Client: Which surface of the target does this nanobody cover?

Consultant: The target is a DUF1971 domain-containing protein from Acetobacteraceae. The nanobody lies mainly across two loops that mix hydrophobic and polar side chains, and reaches a neighbouring helix and strand. All structures here are predicted, and every outcome is computed from them, not measured.

Client: Here are the sequences, numbered sequentially along each chain, with no antibody scheme.

Target: MKPYRITSEFNEITLPAGLRQRHATKAGVWAVIRILEGTATLVYVDTGEVRHLTPCEPGLIKPEQTHYLKLSGLVRLKLEFYDSDPVHSL

Starting nanobody: EVQLVESGGGLVQPGGSLTLSCAASGSDLRIYAMAWYRQAPGKKRELVAGIDDDGDTFYMDSVKGRFTISRDNAKNSVYLQMNSLRAEDTAVYYCAAVTRRDPVKRYWGQGTLVTVSS

Each mutant is compared with the parent, the best design so far. What does R106V in CDR3 do?

Consultant: R106V is expected to be a weaker binder. The nanobody's Arg106 forms a salt bridge with target Glu12, rests against Leu74 and hydrogen-bonds to the Val75 backbone. Valine's side chain can make neither polar link, a likely reason for the loss, though the mutant has no reliable pose to inspect.

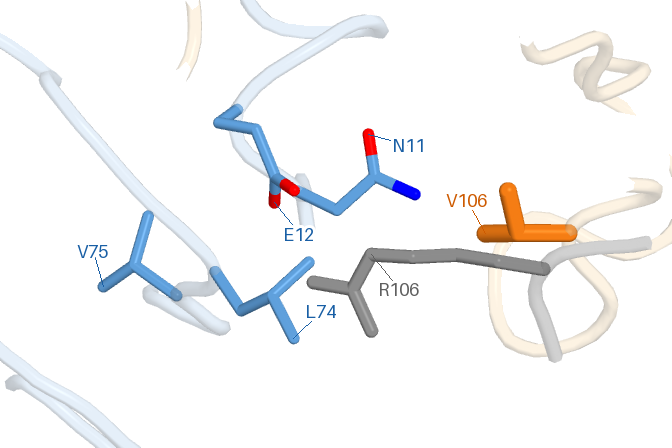
R106V near target Asn11, Glu12, Leu74 and Val75, with the old side chain gray, the new one orange and target residues blue. Throughout, dashed lines are the polar contacts of just the one model drawn; the text follows the consensus of the predictions, so the two can differ.

Client: And V98Q, in the same loop?

Consultant: The calculation disfavors V98Q. Val98 sits against target Asn11, Ile13 and Thr14. The mutant's placement is uncertain, but glutamine may be too long or too polar for that spot.

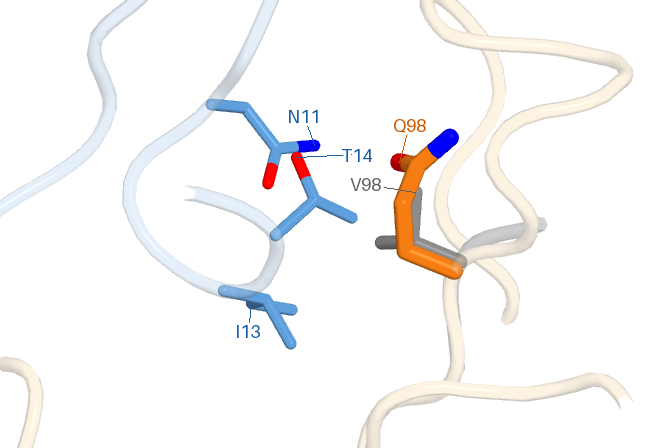
V98Q beside target Asn11, Ile13 and Thr14.

Client: How does F58S in CDR2 fare?

Consultant: The modelled interaction gets weaker. Phe58 lies against target Ile13 and Arg20, and a small, polar serine probably cannot replace that nonpolar surface. The model settles on no dependable arrangement for this mutant.

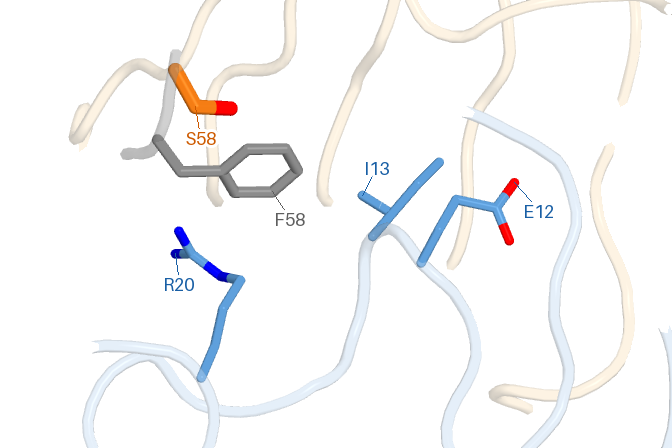
F58S with target Glu12, Ile13 and Arg20.

Client: What about A35I in CDR1?

Consultant: A35I is predicted to be very harmful. Ala35 touches target Ile13 despite having only a methyl side chain. Isoleucine may crowd that contact, although there is no trustworthy pose to show a clash.

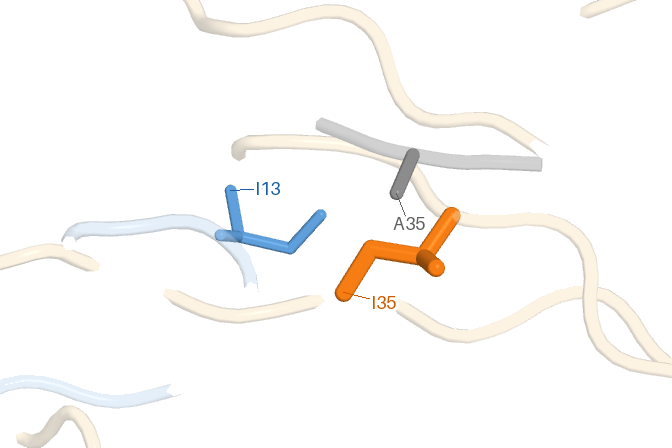
A35I next to target Ile13.

Client: Back in CDR3, what happens with V98L?

Consultant: This mutant is far less likely to bind, by the model. It cannot be placed with confidence, so the fate of valine's contacts with target Asn11, Ile13 and Thr14 is unclear. Since nonpolar leucine and polar glutamine both lose, size or shape seems to be the issue.

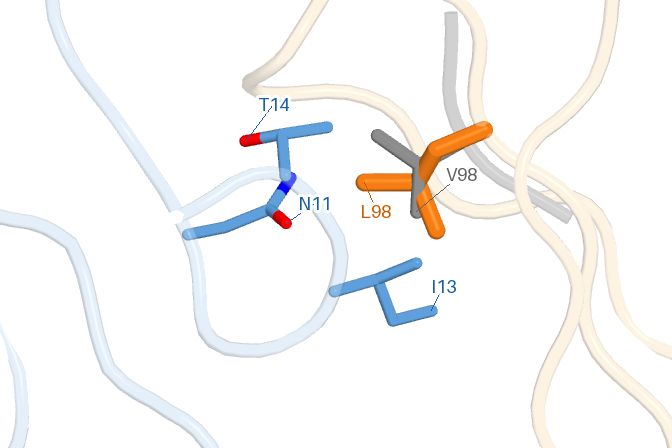
V98L beside target Asn11, Ile13 and Thr14.

Client: And R106W?

Consultant: R106W is disfavored. Tryptophan leans on target Asn11, Glu12 and Ile13, giving up arginine's Glu12 salt bridge, Leu74 contact and Val75 hydrogen bond. Elsewhere, binder Arg100 reaches target Thr14, but binder Leu47 loses its backbone bond to Ser72, and binder Tyr37 and Val104 leave Ile13 and Arg76, respectively. Aromatic bulk appears to be no substitute for arginine's polar links. The starting design is still the parent.

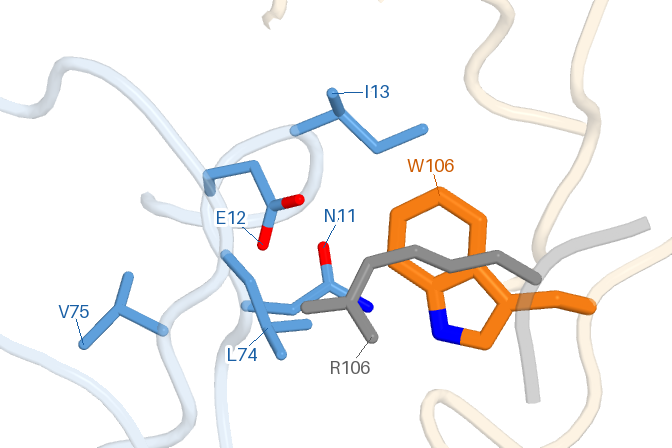
R106W among target Asn11, Glu12, Ile13, Leu74 and Val75.

Client: What does P103R, also in CDR3, do?

Consultant: P103R is expected to be a stronger binder and becomes the parent. Pro103 touches target Glu9 and hydrogen-bonds through its backbone to Asn11. Arg103 keeps that bond, trades Glu9 for Ser8, Phe10 and Thr14, and adds hydrogen bonds to Ser8 and, through its backbone, Thr14. The backbone of binder Val104 also gains a bond to Asn11. Replacing rigid proline may let the loop settle more closely onto the target.

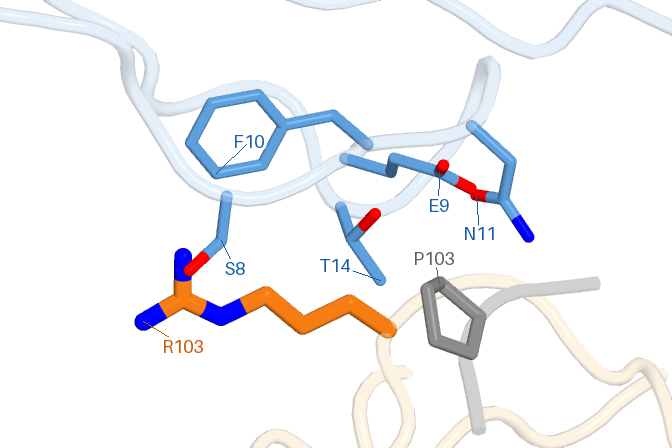
P103R with target Ser8, Glu9, Phe10, Asn11 and Thr14.

Client: And V104T next door?

Consultant: V104T is predicted to be harmful. Val104 nestles among target Glu9, Phe10 and Arg76, with its backbone bonded to Asn11, whereas threonine retains only Arg76. The two side chains have similar shapes, so this site probably prefers a methyl to a hydroxyl.

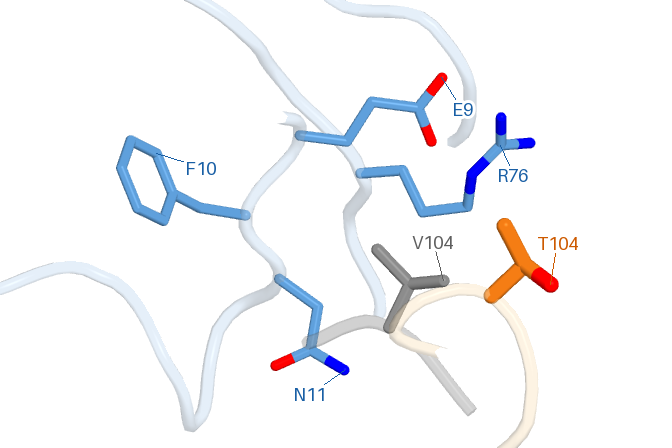
V104T among target Glu9, Phe10, Asn11 and Arg76.

Client: How does R103L compare?

Consultant: It is predicted to be harmless, about level with the parent, so arginine stays. Leucine touches target Glu9, Phe10, Asn11 and Thr14 and keeps the backbone bond to Asn11, but not the bonds to Ser8 and Thr14. Binder Val98 loses Thr14, Val104 its Asn11 bond, and Trp108 its contact with target Leu74. Arginine's charge therefore seems dispensable here.

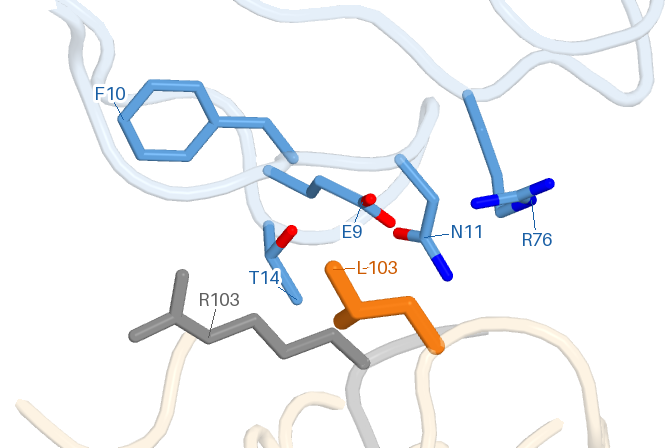
R103L near target Glu9, Phe10, Asn11, Thr14 and Arg76, with the parent laid onto the new pose.

Client: What about F58I in CDR2?

Consultant: The calculation favors F58I, and it is carried forward. Both the parent's phenylalanine and the new isoleucine rest on target Arg20, while binder Tyr37 and Met60 lose contact with target Ile13 and Ser72, respectively. These contacts don't explain the gain. Taken with serine, the result suggests that the position needs nonpolar bulk but no aromatic ring.

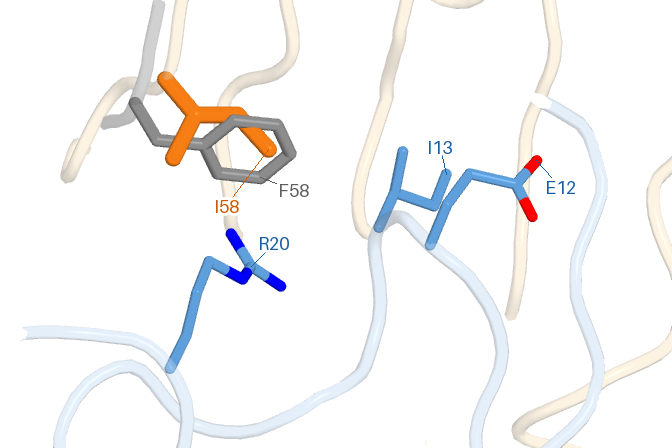
F58I with target Glu12, Ile13 and Arg20.

Client: On that parent, what does R103Y do?

Consultant: The modelled interaction gets much weaker. Tyrosine keeps target Phe10 and Thr14, adds Glu9 and retains a backbone bond to Asn11. It loses the hydrogen bonds to Ser8 and Thr14 and this parent's backbone-to-backbone bond with Asn11. Leucine makes similar contacts without penalty in the earlier parent, so the bulky, rigid ring may be the trouble.

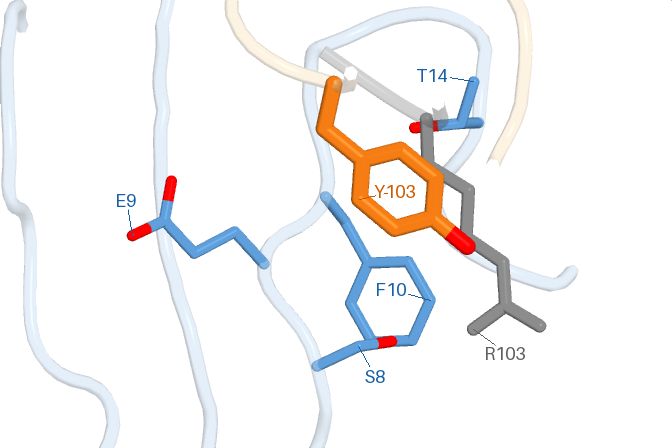
R103Y beside target Ser8, Glu9, Phe10 and Thr14.

Client: And V104T again, now alongside Ile58?

Consultant: Once more it is expected to be a weaker binder. This time threonine keeps target Glu9, Phe10 and Arg76, but its backbone bond to Asn11 goes, as does the bond between the backbones of binder Arg103 and Asn11. In both parents, then, threonine seems to loosen the loop's hold on Asn11.

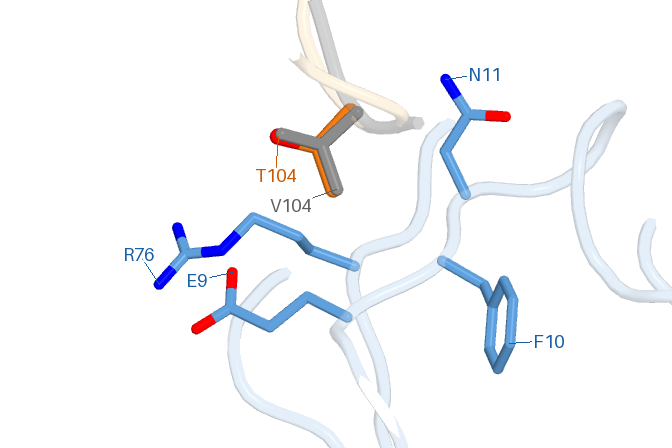
V104T with target Glu9, Phe10, Asn11 and Arg76.

Client: What happens with R106K?

Consultant: R106K is strongly disfavored. The parent's arginine touches target Asn11 and Leu74 while bonding to Glu12 and the Val75 backbone; the lysine mutant yields no convincing complex. Positive charge alone looks insufficient, perhaps because arginine's broad guanidinium group can span partners that lysine's amine cannot.

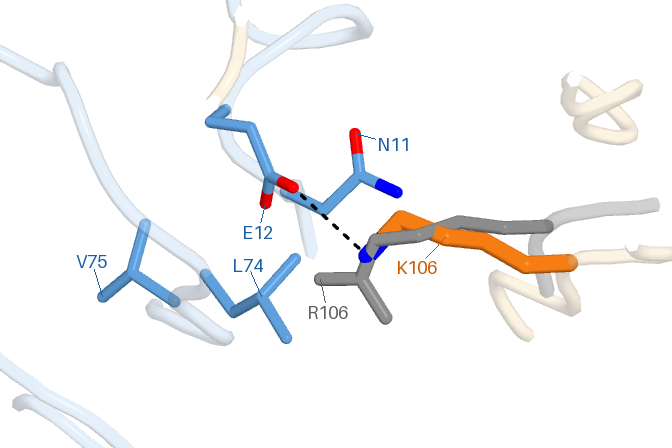
R106K near target Asn11, Glu12, Leu74 and Val75.

Client: And R103T?

Consultant: By the model, this mutant is much less likely to bind. Arginine engages target Ser8, Phe10, Asn11 and Thr14, whereas threonine makes no consistent contact, and binder Val104 loses its backbone bond to Asn11. A short side chain that branches next to the backbone may lack reach or alter the loop's shape.

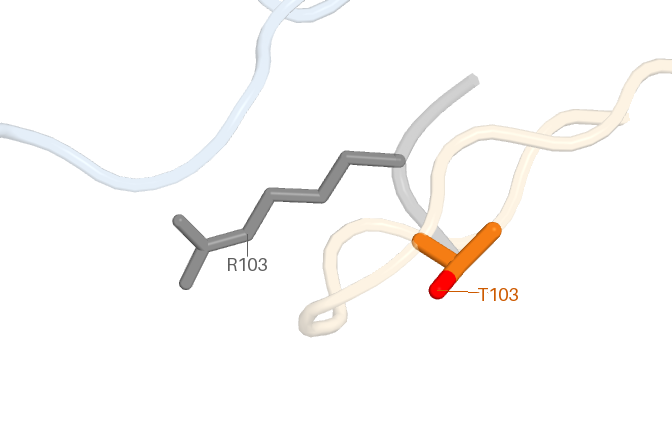
R103T, with the parent laid onto the new pose.

Client: How does L29G in CDR1 fare?

Consultant: L29G is predicted to be very helpful, and this mutant becomes the parent. Neither residue has a lasting contact with the target. However, binder Tyr32, Ala33 and Asp56 now meet target Thr14, Ile13 and Ala17, respectively, while binder Arg103 gives up Ser8, Phe10 and its bond to the Asn11 backbone. The effect is presumably indirect, with glycine's flexibility letting CDR1 lie closer to the target.

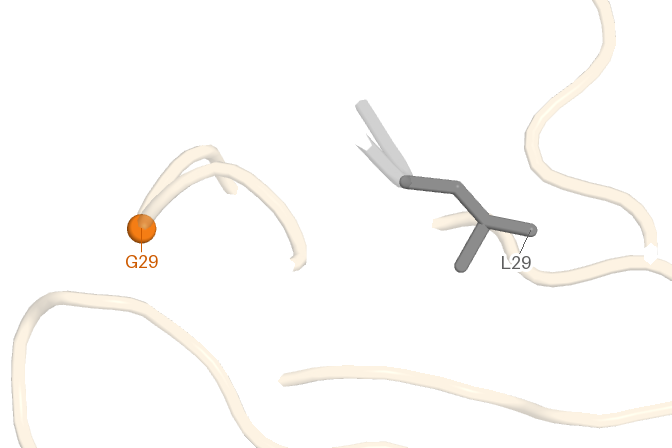
L29G, with the earlier binder superimposed on the new pose.

Client: And D56L in CDR2?

Consultant: The modelled interaction is essentially unchanged, so Asp56 stays. Either side chain touches target Ala17, and binder Ile58 picks up Ile13 in the mutant. Charge appears to matter little at this contact.

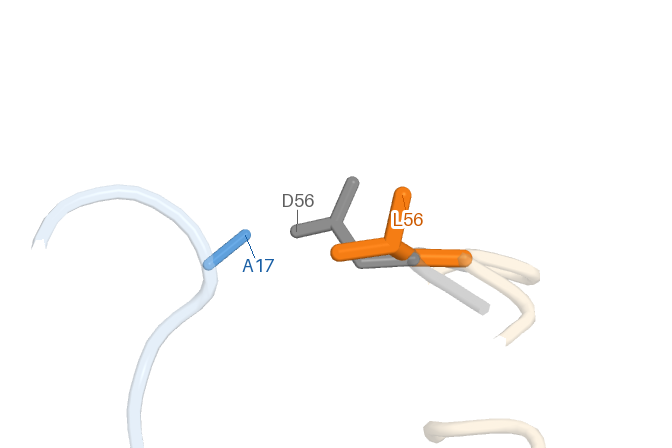
D56L next to target Ala17.

Client: Which design comes out best overall?

Consultant: The one carrying the changes L29G/F58I/P103R. It is expected to be a much stronger binder than the start, and its interface is predicted with confidence.

Its sequence: EVQLVESGGGLVQPGGSLTLSCAASGSDGRIYAMAWYRQAPGKKRELVAGIDDDGDTIYMDSVKGRFTISRDNAKNSVYLQMNSLRAEDTAVYYCAAVTRRDRVKRYWGQGTLVTVSS

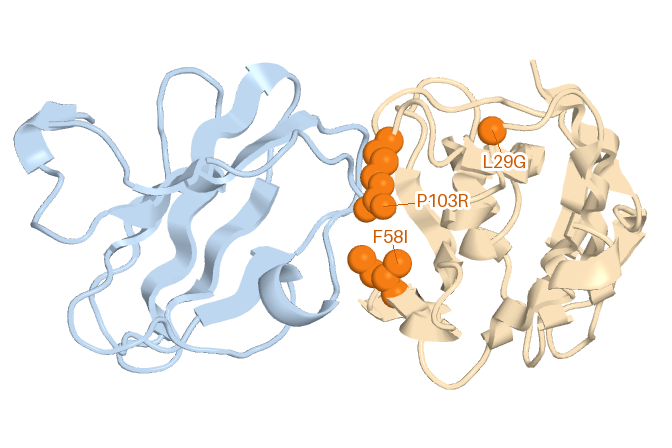
The whole final complex, with the target pale blue, the binder pale orange and the side chains changed by L29G/F58I/P103R as orange spheres.

Client: So what does this target want from a binder?

Consultant: The predictions favor a close fit around the target loops bearing Glu12, Ile13 and Leu74. Binder Arg106 links those loops, and valine, tryptophan and even lysine are disfavored there. The framework also takes part, although no mutant tests it: Tyr37 hydrogen-bonds to target Glu12, Leu47 pairs backbones with target Ser72, Asp61 forms a salt bridge with target Lys70, and Trp108 covers target Leu74.

Against target Ile13, the model prefers the binder's compact Ala35 and Val98 to the larger residues tried. Elsewhere on the binder, it favors valine over threonine at 104, and a nonpolar side chain at 58, with isoleucine ahead of phenylalanine and serine behind it. Position 103 does best with arginine or leucine, and poorly with proline, tyrosine or threonine, while 56 accepts aspartate or leucine. Glycine is favored at 29, outside the contact surface. Above all, the predictions argue against crowding target Ile13 or replacing the arginine that pairs with target Glu12.